User: A tyrosine on a helix of my target, a DUF3906 family protein, faces the strands of a 66-residue minibinder. How do the two fit together?

Target: MKFYKVTSEGIWTTIKVIAANSEYEAIGYFVMENQKEGNELEEISVQTMEPNEKIEWECIGFPVYKTVEEIYKKKESKSIPCIVVGLLEN

Starting binder: QSILEEDPPEGLRAVYSIEPVELNGEIRNYYVVEFSLETKDGREVLAWTIFDENEKLVKTIEEVKN

Backbone model:
Amino acid sequence: MKFYKVTSEGIWTTIKVIAANSEYEAIGYFVMENQKEGNELEEISVQTMEPNEKIEWECIGFPVYKTVEEIYKKKESKSIPCIVVGLLEN
Amino acid sequence: QSILEEDPPEGLRAVYSIEPVELNGEIRNYYVVEFSLETKDGREVLAWTIFDENEKLVKTIEEVKN
């Protein structure tokens, strides 16, 4: 299992970090979940992420960061594939 | 059923559908995601990922272009 940052770049940018067993599983899951929401997907890219890679978790006057694996470990359901964290455009 | 109008060697193209698929002698509706991507060594791969009704990956099909 690895973490994948999957990005759709169009008029709106959609970014999700997905825990999956392969790059293909991560992309397929990303597309399936976004299509269920009715989101149009355009240019899709994927990057493998290290478990210790930091993500801006919140900004309370200054950024607070958590690693990808910290966020994943706190999930109640750790099914594979799953969305670890999503970044909404706007 | 194309999300993109142009054939994309340069961009990831993804197509989503719900298809009846026969696996192990049974026909069920699956989520089928077709996409293309470029590998690190510059080859194009066409891929299909098939998820069951529980959103679990049950099959991956790939075709590598030379």

Reply: That is target Tyr24, which meets binder Phe35, Leu37, Thr49, Thr60 and Glu62. Farther along the helix, target Gly28 and Met32 lie against binder Val33 and Phe51, while binder Leu12 reaches Ile44 on a target strand. All structures and binding effects here are computed from a model of the interface, not measured.

User: If Y31E/V33H were made, would you call the result a stronger or weaker binder?

Reply: Much weaker, by prediction. In the parent sequence, binder Tyr31 lies against target Met32 and Lys36, and binder Val33 covers target Gly28, Val31 and Met32. The variant cannot be placed reliably, so its contacts are unknown. Polar side chains probably suit this largely nonpolar patch poorly, though either substitution could be responsible.

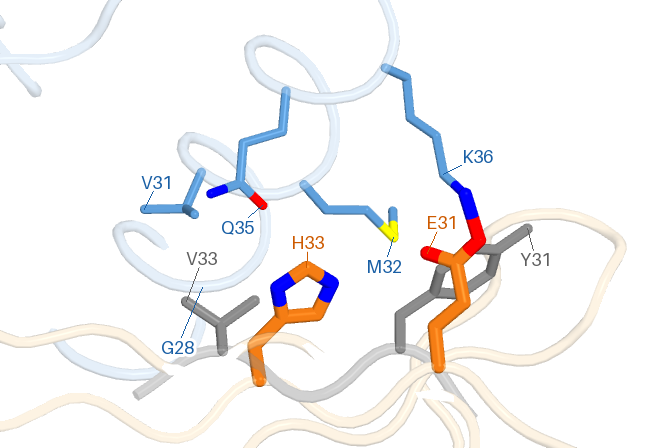
Y31E/V33H, with old side chains in gray, new ones in orange, and target residues including Gly28, Met32 and Lys36 in blue. Only one of the repeated predictions is pictured each time, with dashes for its possible hydrogen bonds; the description keeps to bonds found in a majority of the models.

User: What consequence does K65L have for binding?

Reply: Predicted binding is essentially unchanged. Neither lysine nor leucine at binder position 65 keeps in contact with the target, which plausibly explains the indifference. The parent sequence stays.

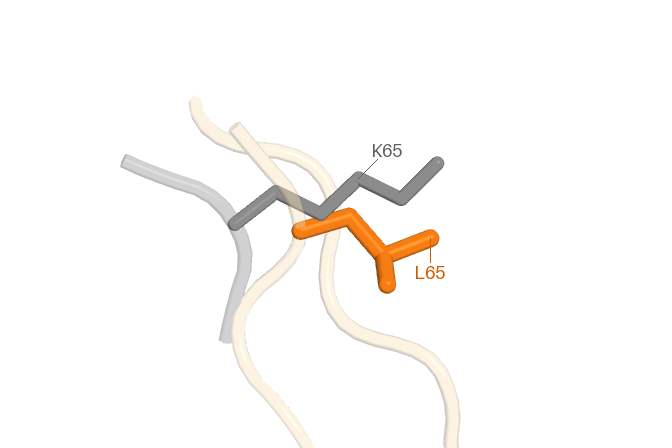
K65L on the binder, with no target residue near enough to draw.

User: Tighter or looser binding after G11M/E55T?

Reply: Looser, as modelled. Binder Glu55, in a loop, touches target Tyr29 and Met32 and forms a salt bridge with target Lys36. Threonine avoids the like charge of target Glu33 and still touches Met32 and Lys36, but gives up the bridge and Tyr29. Binder Leu12 also leaves target Ile44. Binder position 11 makes no lasting contact either way, though replacing a loop glycine could affect the fold.

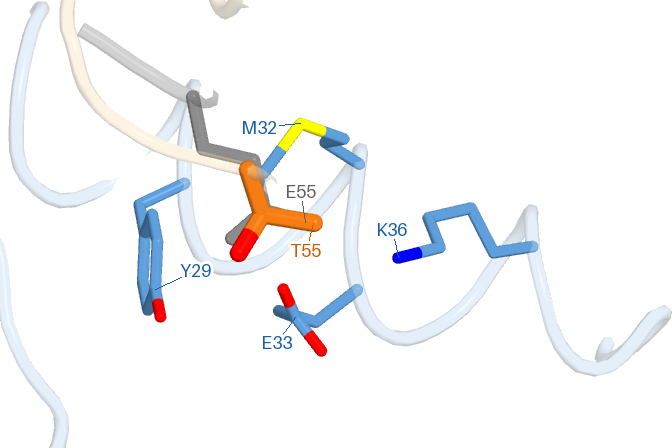
E55T beside target Tyr29, Met32, Glu33 and Lys36.

User: What is your verdict on V33T/F51H: a help, a hindrance, or neither?

Reply: A large predicted hindrance. Binder Val33 and Phe51, on neighboring strands, together cover target Gly28, Tyr29, Val31 and Met32, and no dependable arrangement emerges for the variant. Glycine leaves a hollow on a helix that nonpolar side chains can fill, so burying a hydroxyl and an imidazole there may be costly.

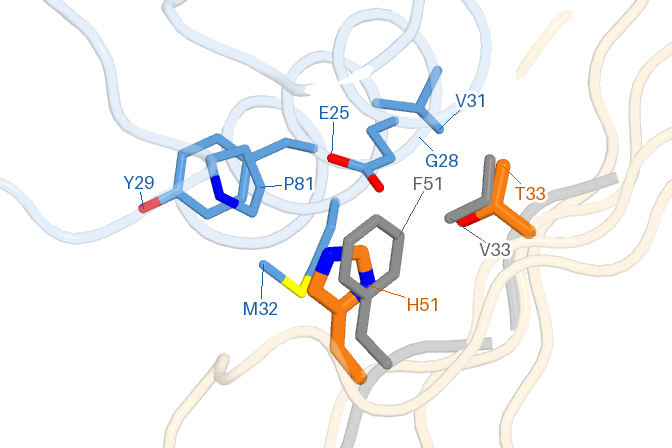
V33T/F51H near target Gly28, Tyr29, Val31 and Met32.

User: How would binding shift if the binder took on Y16F?

Reply: It is expected to strengthen. Either ring on the binder's first strand rests against target Met32 and Gln35, so the hydroxyl seems dispensable. Elsewhere, binder Leu12 gains contact with target Ile27 and a backbone-to-backbone hydrogen bond with target Ile44, suggesting that the strand settles more closely. Y16F joins the parent sequence.

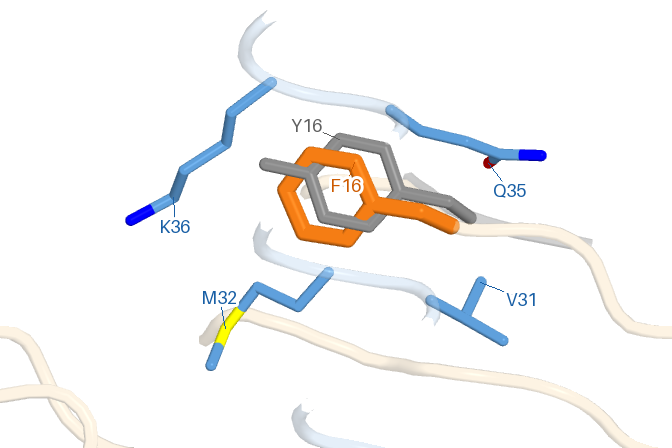
Y16F beside target Val31, Met32, Gln35 and Lys36.

User: Up, down, or flat: how does the L12Y/E62I variant affect binding?

Reply: Down, in the prediction. Binder Leu12 fits against target Ile27 and Ile44, whereas tyrosine only grazes target Glu42, Glu43 and Ile44 and lacks the backbone bond. Binder Ile62 still touches target Tyr24 but cannot hydrogen-bond to it as Glu62 does in the parent sequence. Either loss could matter.

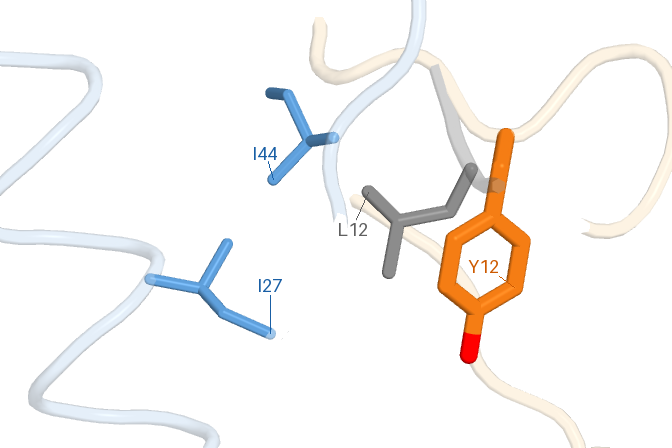
L12Y beside target Ile27 and Ile44.

User: Would E5S/L37Y make a stronger or weaker binder?

Reply: A stronger one, as computed. Binder Leu37, on the second strand, has no persistent contact in the current parent sequence, while tyrosine both leans on target Tyr24 and hydrogen-bonds to it. Binder Ser5 only brushes target Glu23, losing the packing and backbone hydrogen bond of Glu5 but also its charge repulsion. This variant does not separate the two effects, and both substitutions carry forward.

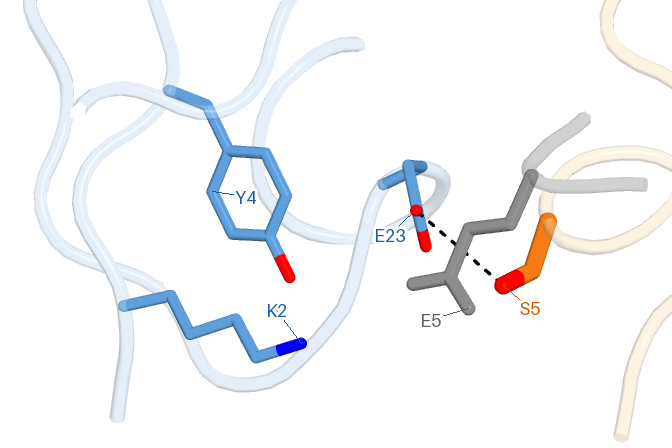
E5S near target Lys2, Tyr4 and Glu23.

User: What does A47F/T60I do to binding?

Reply: Predicted binding becomes weaker. Both binder strand positions touch target Tyr24 before and after, and Phe47 also reaches target Ile27. However, binder Tyr37 loses its hydrogen bond to Tyr24, and binder Phe35 loses contact with that ring. The added bulk may crowd out useful interactions, even though the backbone of binder Ile3 and Leu4 now bonds to Tyr24.

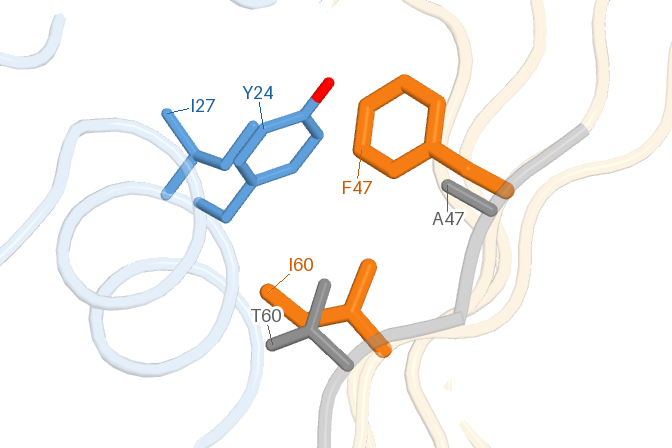
A47F/T60I beside target Tyr24 and Ile27.

User: Is binding tighter or looser with V45I/K56E?

Reply: Looser, by prediction. Binder position 45 only skims target Tyr24 with either side chain. Binder Lys56 hydrogen-bonds to the backbone of Ile80 in a target loop, while glutamate, whose charged side chain cannot donate such a bond, finds no lasting contact. Binder Glu55 also leaves target Tyr29. The charge reversal is a plausible cause, but it is not isolated.

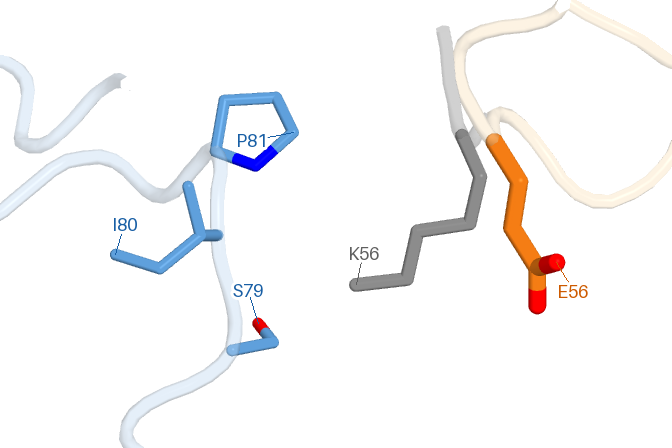
K56E near target Ser79, Ile80 and Pro81.

User: Is D7H/T49A a help, a hindrance, or neither?

Reply: A help to modelled binding. Binder loop position 7 has no regular partner before or after. On the third strand, binder Thr49 presses on target Tyr24, whereas alanine hardly reaches it, and binder Phe51 gains contact with target Glu25. A smaller residue may let the sheet sit more comfortably, though neither substitution can take sole credit. Both enter the parent sequence.

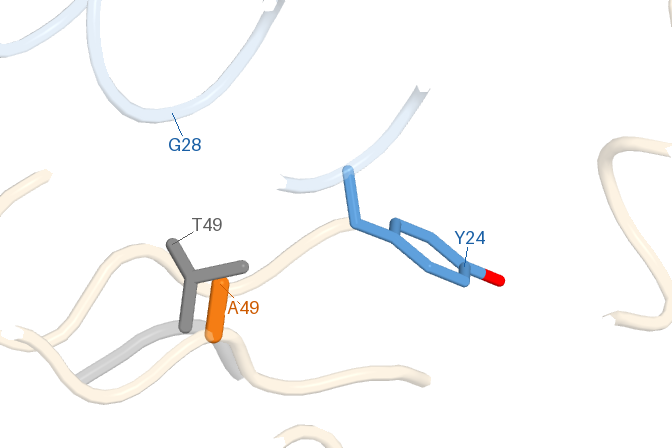
T49A beside target Tyr24 and Gly28.

User: Which way would binding move with F51I/E55D?

Reply: It is predicted to weaken. Binder Ile51 keeps the contacts of Phe51 with target Gly28 and Met32 but misses Glu25. Binder Asp55 retains target Tyr29 and Met32 and adds Pro81, yet loses the salt bridge to target Lys36. Both replacements keep their chemical class, so shorter reach may be the problem.

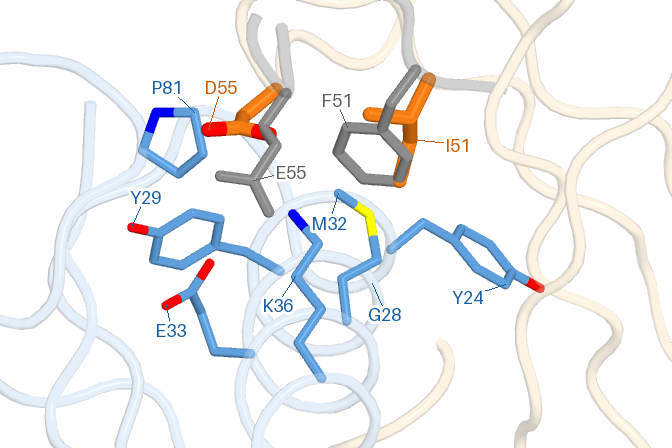
F51I/E55D near target Gly28, Tyr29, Met32, Lys36 and Pro81.

User: Does binding go up, down, or stay flat with Y31I/E62Y?

Reply: Far down, as computed. Binder position 31 still touches target Met32. Binder Tyr62 stays against target Tyr24 but lacks the hydrogen bond of Glu62. The binder's N-terminal loop also loses contacts present in the parent sequence: Ser2 with target Tyr24, and the Ser5 hydrogen bond to target Glu23. These losses may contribute, but the blame cannot be divided.

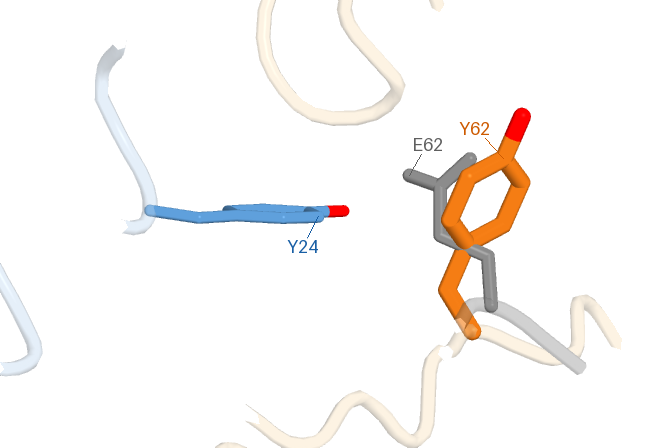
E62Y beside target Tyr24.

User: With L12Q, would you call the binder stronger or weaker?

Reply: Much weaker, in the model. Binder Gln12 keeps both the backbone bond and the packing with target Ile44 but loses leucine's contact with target Ile27, and binder Ser5 no longer bonds to target Glu23. A polar amide probably makes a poor partner for the two isoleucines.

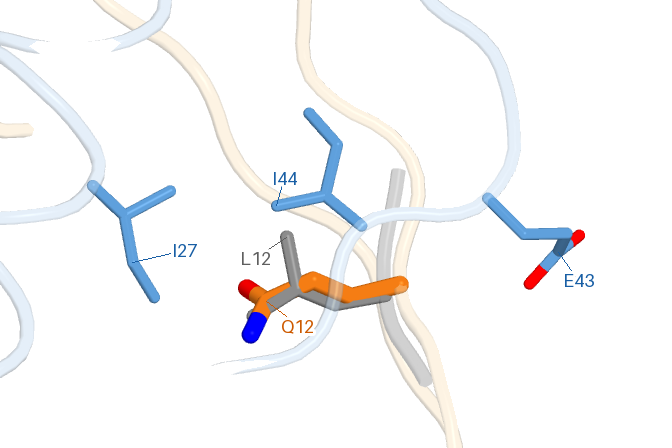
L12Q beside target Ile27, Glu43 and Ile44.

User: What is the consequence of K56M for binding?

Reply: None to speak of is predicted. Binder Met56 trades lysine's hydrogen bond to the backbone of target Ile80 for packing against the same residue, apparently an even exchange. The parent sequence keeps Lys56.

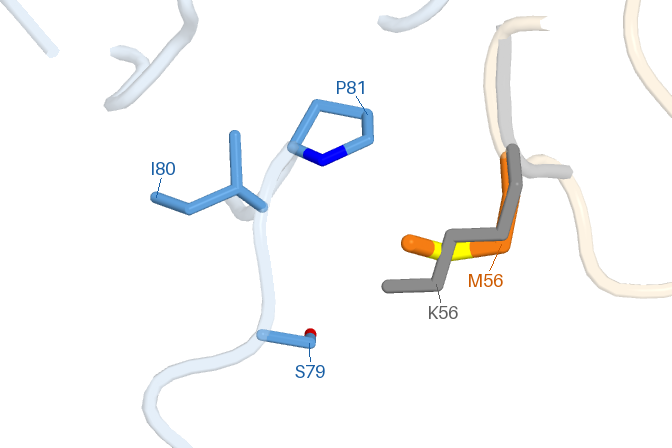
K56M near target Ser79, Ile80 and Pro81.

User: Tighter or looser after L12Y on its own?

Reply: Far looser, by prediction. Binder Tyr12 preserves leucine's contacts with target Ile27 and Ile44, backbone bond included, and adds a hydrogen bond to target Glu23. Meanwhile, binder Ser5 loses its own bond to Glu23 and binder Ser2 leaves target Tyr24. The ring may displace that loop, but the contacts do not fully explain so large a drop.

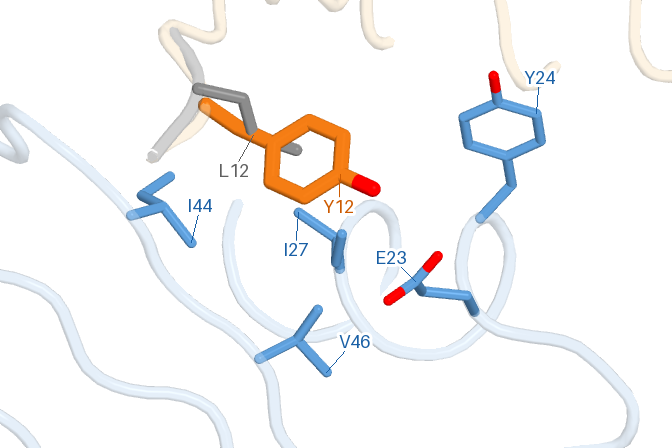
L12Y among target Glu23, Tyr24, Ile27, Ile44 and Val46.

User: Would F35L/L57N help binding, hinder it, or neither?

Reply: It is expected to hinder it greatly. Binder Phe35 spans target Tyr24, Ile27 and Gly28, and leucine no longer reaches Gly28. Binder Asn57 touches target Glu25 as Leu57 does, but offers less nonpolar surface. Binder Ser2, Ser5 and Leu12 also lose contacts, despite gains elsewhere. A less filled hollow at Gly28 is one possible reason.

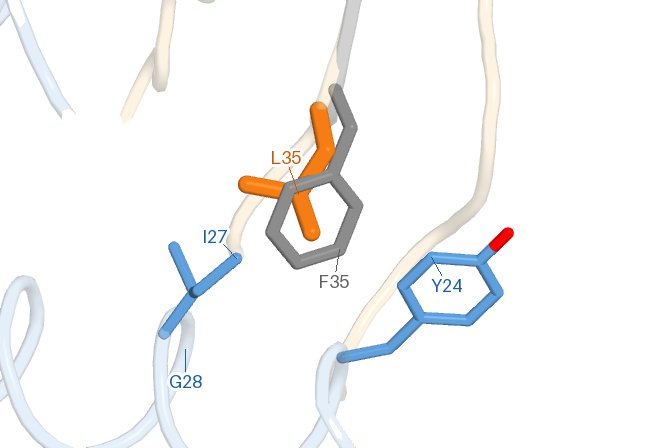
F35L beside target Tyr24, Ile27 and Gly28.

User: How would binding shift with Y37L?

Reply: Predicted binding weakens sharply. Binder Tyr37 gives target Tyr24 both packing and a hydrogen bond, whereas leucine scarcely meets it, and the bond from binder Ser5 to target Glu23 also disappears. Because Ser5 is still present, this reversal isolates Tyr37 as an important contributor.

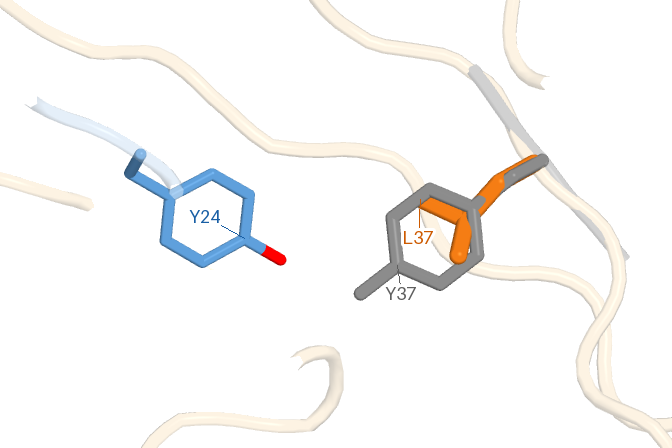
Y37L beside target Tyr24.

User: Which design comes out best overall?

Reply: The one carrying E5S/D7H/Y16F/L37Y/T49A, which has a confidently modelled interface and is predicted to bind far better than the start.

Final binder: QSILSEHPPEGLRAVFSIEPVELNGEIRNYYVVEFSYETKDGREVLAWAIFDENEKLVKTIEEVKN

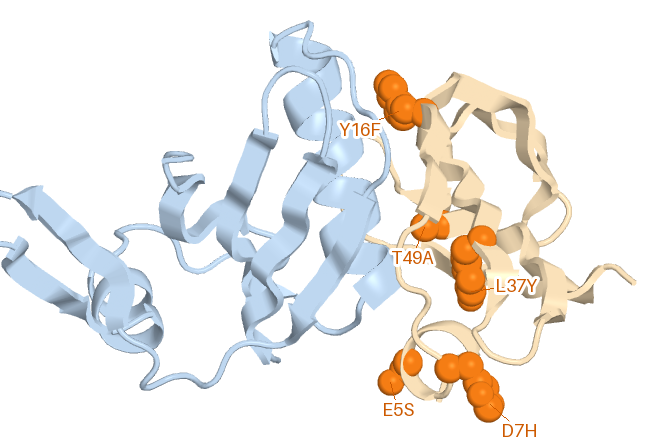
The final complex, with the target in pale blue, the binder in pale orange, and side chains that differ from the start as orange spheres.

User: What does this target want from a binder?

Reply: The predictions favor surrounding target Tyr24 with partners that both pack and hydrogen-bond: binder Tyr37 most clearly, and probably Glu62. Along the target helix from Ile27 to Met32, they favor a nonpolar sheet face of binder Phe16, Val33, Phe35 and Phe51. Binder position 12 does best as leucine, touching target Ile27 and pairing its backbone with target Ile44. At the rim, binder Glu55 has the length and charge to reach target Lys36, and binder position 56 accepts lysine or methionine against target Ile80.

The predictions argue directly against glutamine or tyrosine at binder position 12 and leucine at 37. Less certainly, since the evidence comes from paired substitutions, they favor keeping binder positions 47, 49 and 60 small, and avoiding polar residues at 33 and 51, loss of the rings at 31, 35 and 51, and negative charge at 5 and 56.